# Nanobody design against the putative serine carboxypeptidase CPVL

Target, CPVL from Multicrustacea (possibly a single domain): MNLKGMAIGDGLCDPISMTDYGDFLYQLGLLDQQGRTYFKEQGQLVIKYIQNKEWAKAFKVFDTLLNGDTIGSKSYFYNVTGLSNYYNFLLQEEPKDLNYWEKYINDPKRRKEIHVGNLTFHDGKKVEAYLIEDVMKSVKPWIEEILKANNYKVLIYNGQLDIIIASPLTDNFINGLDFQYSDLLKNATRHIWRVDGEVAGYVREVPNFAQVLIRDAGHMVPYDQPKWAYKMITRFTLGKRII

Starting nanobody: QVQLQESGGGLVQAGGSLRLSCAASGSIYRINIMGWYRQAPGKEREFVAGISSIGITEYADSVKGRFTISRDNAKNTVYLQMNSLKPEDTAVYYCAVQDMIYIPGLNIFIFTDSYWGQGTQVTVSS

The site combined the target's N-terminal segment, including the strand from Lys4 to Gly9, with helical surfaces around Trp101 to Arg110 and Lys227 to Leu238. The nanobody's CDR3 ran along the strand, while CDR1 and CDR2 met the helices. Numbering is sequential along each chain and follows no antibody scheme.

All structures and binding effects described here were computed, and none was measured. Each candidate was built on and compared with the baseline, the best design up to that point.

## CDR3 along the target strand

N107G lowered predicted affinity. In CDR3, Asn107 had made hydrogen bonds to the backbone of target Gly9 and His219. Glycine kept the main-chain pairing with Gly9 and added a bond to target Tyr157, but lost the side-chain bonds, which probably helped anchor the loop. The starting design remained the baseline.

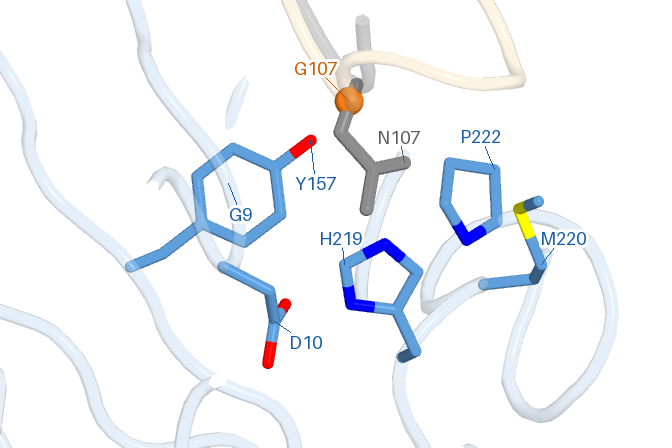
N107G near target Gly9, Tyr157 and His219, with the old side chain in gray, the new one in orange and target residues in blue. Only one of the repeated predictions is pictured each time, with dashes for its possible hydrogen bonds; the description keeps to bonds found in a majority of the models.

I103F/I110L left predicted affinity about the same and was not kept. Binder residue 103 went from resting on target Phe121 to grazing target Arg110. Binder residue 110 stayed against target Leu3 and exchanged Ile114 for Met6, trading one hydrophobic partner for another.

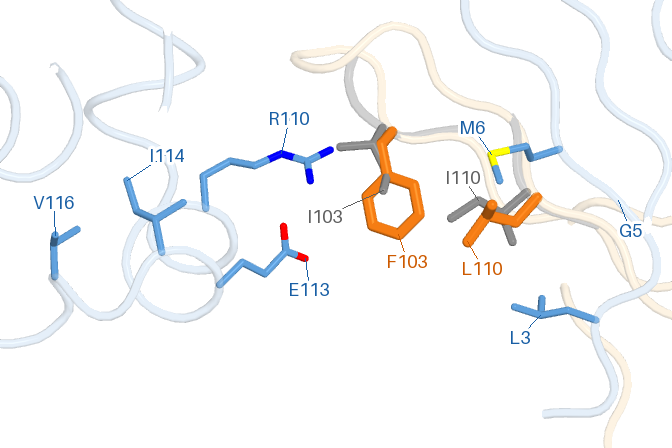
I103F/I110L with target Leu3, Met6, Arg110 and Ile114.

With F109T, the modelled interaction got weaker, and the baseline stood. The binder's Phe109 ring had sat among target Tyr157, Pro222 and Ile233. Threonine preserved the backbone bond to target Ala7 but reached none of those three, suggesting that this pocket needed a large nonpolar side chain.

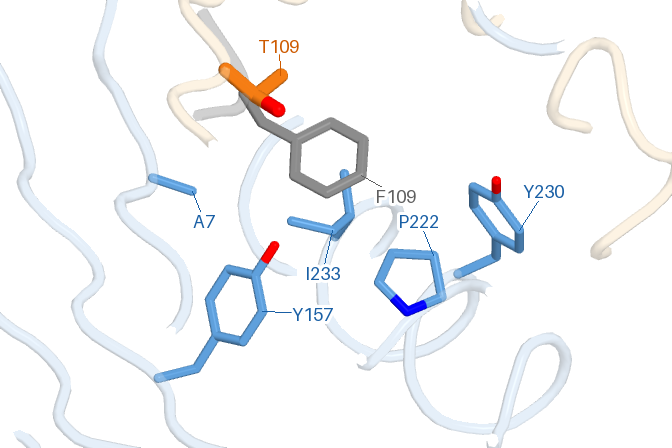
F109T with target Ala7, Tyr157, Pro222 and Ile233.

Y102M/D113S caused a large fall in predicted affinity and was discarded. Binder Tyr102 had lain against target Trp101, Ile105 and Pro222, while binder Asp113 had formed a salt bridge with target Lys4. The mutant could not be placed reliably, so its contacts were unknown and this result alone could not separate the mutations.

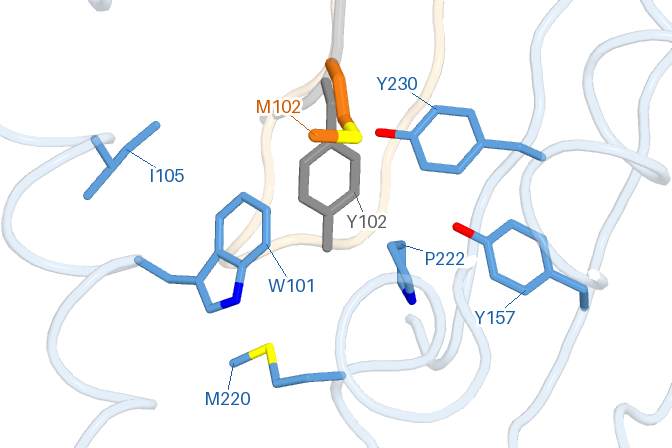
Y102M with target Trp101, Ile105 and Pro222.

The predicted effect of I108V/F109V was negative, so neither mutation was retained. Binder residue 108 kept target Met6 and swapped Phe121 for Ile8. Like threonine, valine at binder position 109 held the backbone bond but lost the pocket contacts, suggesting that hydrophobicity without size was insufficient.

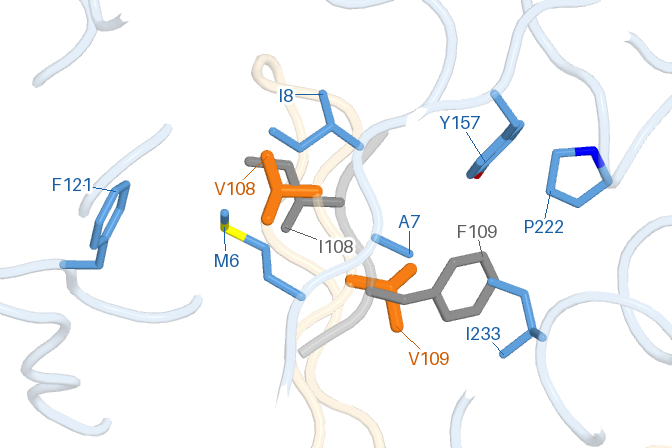
I108V/F109V with target Met6, Ile8, Tyr157, Pro222 and Ile233.

## CDR1, CDR2 and their CDR3 neighbors

I54F/D113S raised predicted affinity and became the baseline. In CDR2, Phe54 met target Tyr230 as isoleucine had, now ring against ring. Binder Ser113 gave up the salt bridge to target Lys4 but made an extra hydrogen bond to the backbone of target Asn2. Binder Ser52 also gained a bond to target Thr234. Neither mutation could be credited alone, but the tolerance of D113S here pointed to Y102M as the likelier cause of the earlier large fall.

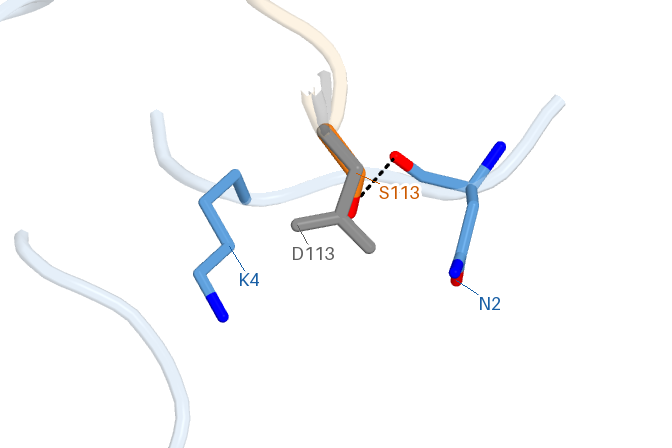
D113S beside target Asn2 and Lys4.

Y29L/F54H weakened the modelled interaction and was dropped. In CDR1, Tyr29 had touched target Met1, Asp107, Arg110 and Lys112, whereas leucine reached only Glu113. Binder His54 stayed on target Tyr230 and added a hydrogen bond to it. Binder Arg30, however, lost its bonds to target Tyr104 and Asp107 and lay near the like-charged target Arg110, so a disturbed CDR1 may have contributed.

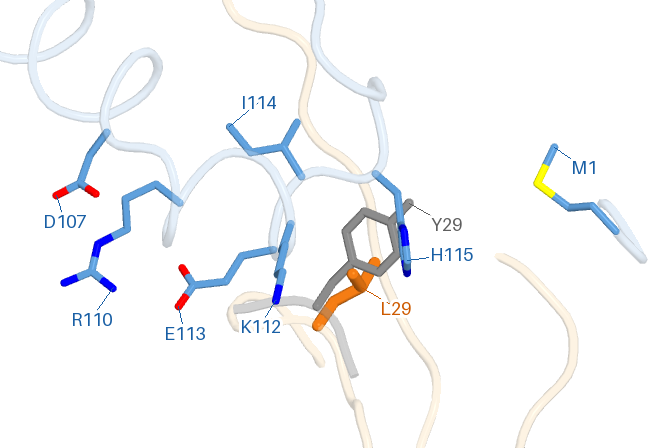
Y29L with target Met1, Asp107, Arg110, Lys112 and Glu113.

I56L/N107K was expected to reduce affinity sharply, and the baseline was unchanged. In CDR2, Leu56 kept target Tyr230 but exchanged Lys231 and Thr234 for Lys227. Binder Lys107 left target Gly9 and formed salt bridges with target Glu94 and Glu102, and the nanobody shifted on the target. The new charge pairs apparently did not make up for the lost hydrogen bonds, although I56L may have shared the cost.

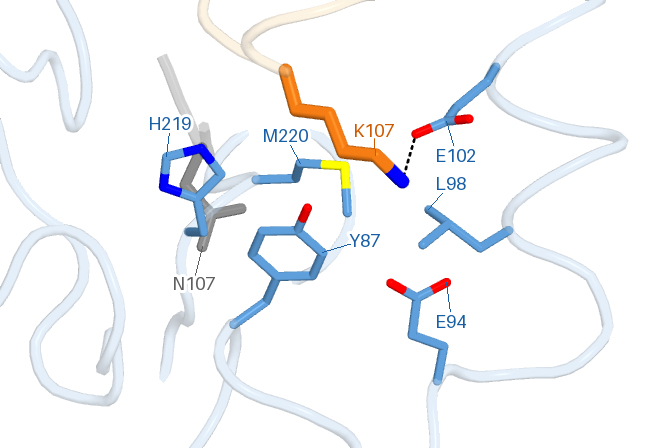
N107K with target Tyr87, Glu94, Glu102 and His219, the old binder superimposed on the new pose.

## CDR3 and the target's N-terminal segment

For I110L, the predicted effect was positive, and it joined the baseline. The binder side chain moved from target Leu3 to Met6 and Val116. Leucine branches farther from the backbone than isoleucine and may have fitted this hydrophobic patch better. It had shown no net benefit earlier, when paired with I103F on the starting design.

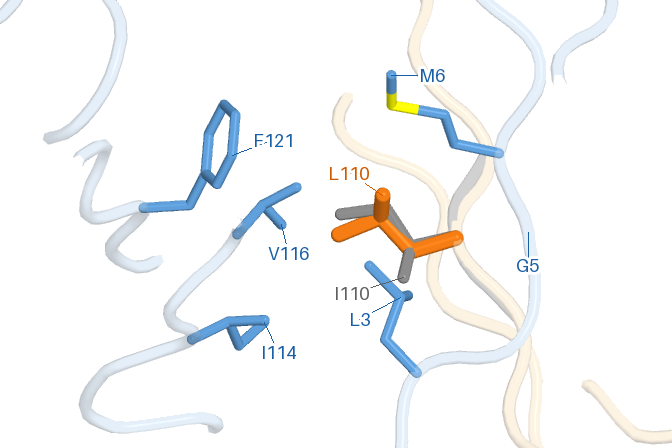
I110L with target Leu3, Met6 and Val116.

Predicted affinity fell steeply with S113I, which was set aside. Binder Ser113 had paired backbone to backbone with target Asn2. Isoleucine lost that bond and only brushed target Met1, Asn2 and Lys4. Since aspartate and serine had both supported the pairing, a bulky, branched nonpolar group probably suited this position poorly.

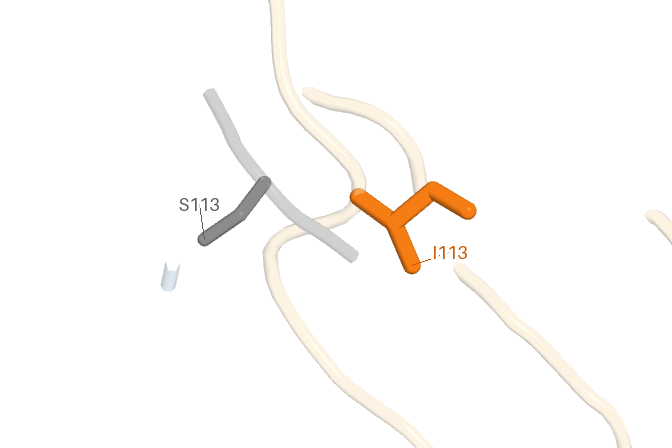
S113I, with the old binder superimposed on the new pose and no target residue near enough to be drawn.

M100I/I103F strengthened the modelled interaction, and both mutations were carried forward. Binder Ile100 kept target Thr237 but lost Ile233. Binder Phe103 took isoleucine's place against target Phe121, while binder Leu106 and Ile108 lost touch with that ring. An aromatic pairing may have helped, but the contacts did not clearly explain the gain, and neither mutation was tested alone.

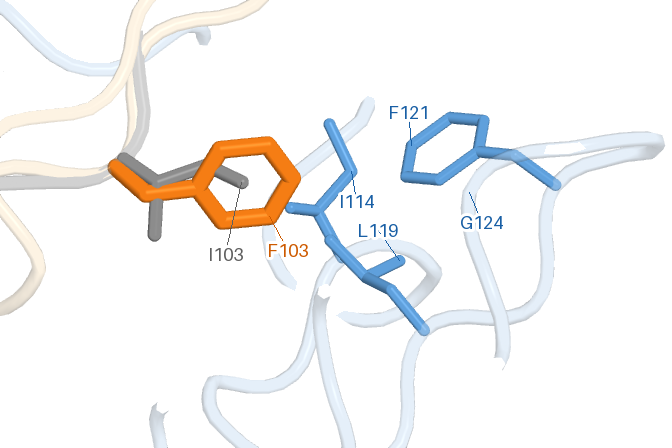
I103F with target Ile114, Leu119 and Phe121.

T112I was expected to reduce affinity and was not adopted. Binder Thr112 had rested on target Met1, and isoleucine reached Asn2 as well. Farther away, binder Ser52 lost its hold on target Thr234. The local contacts offered no clear reason for the decline.

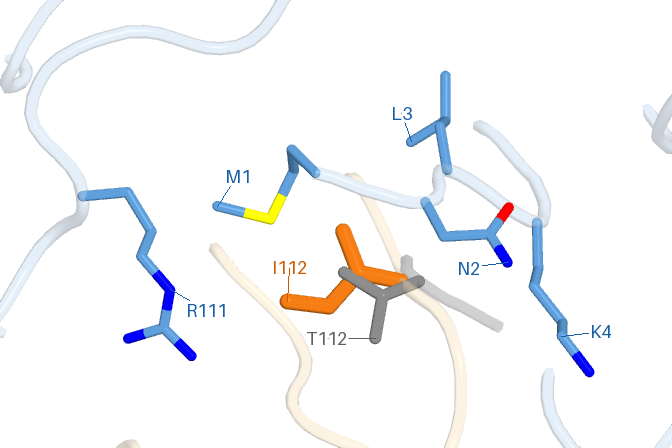
T112I beside target Met1 and Asn2.

## CDR1 and the middle of CDR3

G26E/I108V made no appreciable difference to predicted affinity, so the baseline stayed. Binder Gly26 had lacked a steady partner, and glutamate bonded to target Lys109 through its backbone, without a salt bridge. Binder Val108 settled against target Ile8, where isoleucine had only skimmed Ala7 and Leu131. The added contacts brought no evident net benefit.

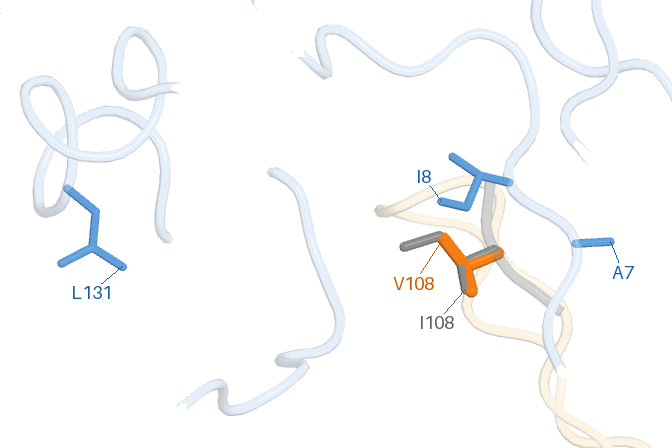
I108V with target Ala7, Ile8 and Leu131.

Predicted affinity declined with L106I/I108Y, and the pair was rejected. Binder residue 106 remained on target Ile132, and the larger Tyr108 reached target Met6, Ile8 and Leu131. Neighboring binder Asn107, however, lost a hydrogen bond to target Gly9. The extra packing may have come at the expense of that anchor.

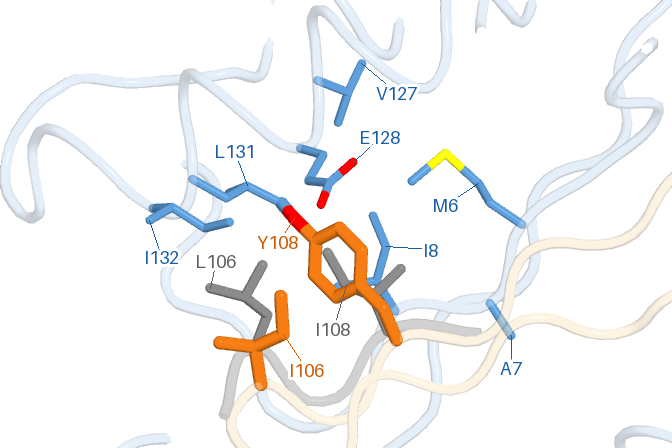
L106I/I108Y with target Met6, Ile8, Leu131 and Ile132.

R30K/Q98S had a negative predicted effect and was left out. Binder Arg30 had hydrogen-bonded to target Asn106 and Asp107, but lysine, despite its matching charge, found no stable partner. At the base of CDR3, Gln98 had bonded to the backbone of target Thr237, a residue that the shorter serine hardly reached. Either loss could have accounted for the result.

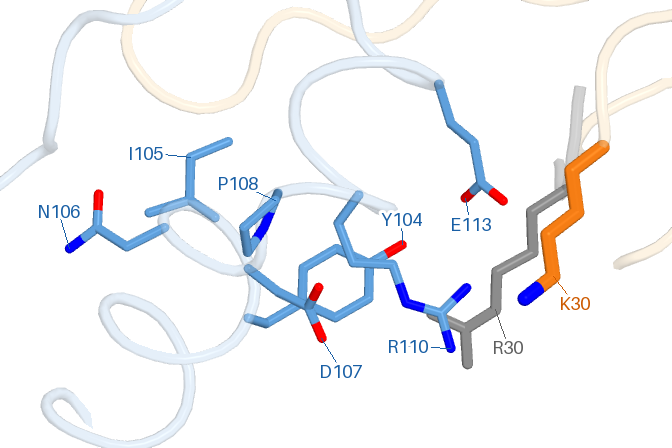
R30K with target Asn106, Asp107 and Arg110.

With Y29E/I101F, the modelled interaction was essentially unchanged, and the baseline was retained. Binder Glu29 gave up tyrosine's packing on target Met1, Arg110 and Ile114, making only glancing contact with Arg110 and Arg111. Binder Phe101 kept target Met1 and Ile114 but lost Phe121. New packing by binder residues 106, 110 and 112 may have offset these losses.

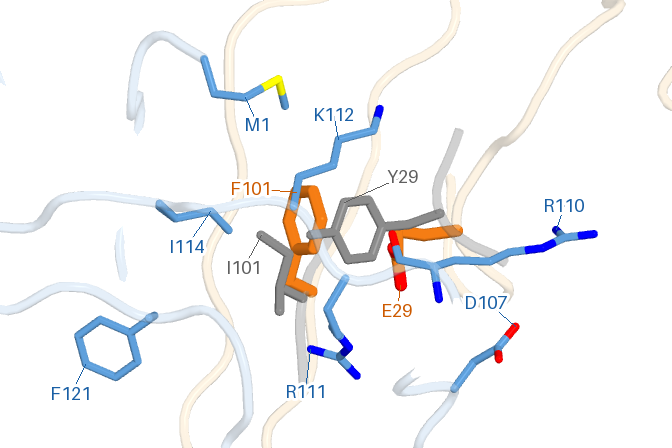
Y29E/I101F with target Met1, Arg110, Arg111, Ile114 and Phe121.

## The whole interface

The best design carried I54F/M100I/I103F/I110L/D113S. Its predicted affinity was far higher than that of the starting design, and its interface was modelled with confidence.

Final nanobody: QVQLQESGGGLVQAGGSLRLSCAASGSIYRINIMGWYRQAPGKEREFVAGISSFGITEYADSVKGRFTISRDNAKNTVYLQMNSLKPEDTAVYYCAVQDIIYFPGLNIFLFTSSYWGQGTQVTVSS

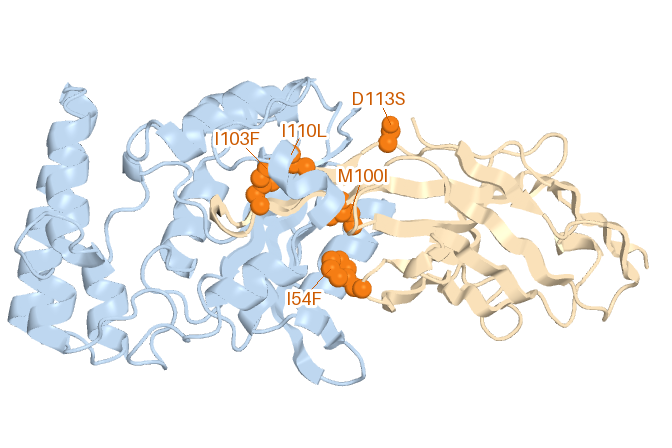
The final complex, with the target in pale blue, the binder in pale orange and side chains that differ from the start as orange spheres.

The predictions favored a CDR3 that paired its backbone with the target's N-terminal segment through binder residues 107, 109, 111 and 113. They preferred asparagine at 107 for bonds to target Gly9 and His219, phenylalanine at 109 to fill the pocket formed by target Tyr157, Pro222 and Ile233, leucine at 110 against target Met6, and a small polar residue at 113.

Around that strand, the favored binder placed Tyr102 on target Trp101 and Ile105, Phe103 on target Phe121, and Phe54 on target Tyr230, with Arg30 and Gln98 supplying hydrogen bonds. Support for these choices came only from paired mutations. Binder Phe111 and the salt bridges from binder Glu58 to target Lys231 and Arg235 were present at both start and finish but were never tested.

The predictions argued against shrinking binder residue 109, replacing Asn107, or putting isoleucine at 112 or 113. Added bulk or charge was not favored when it came with the loss of existing hydrogen bonds.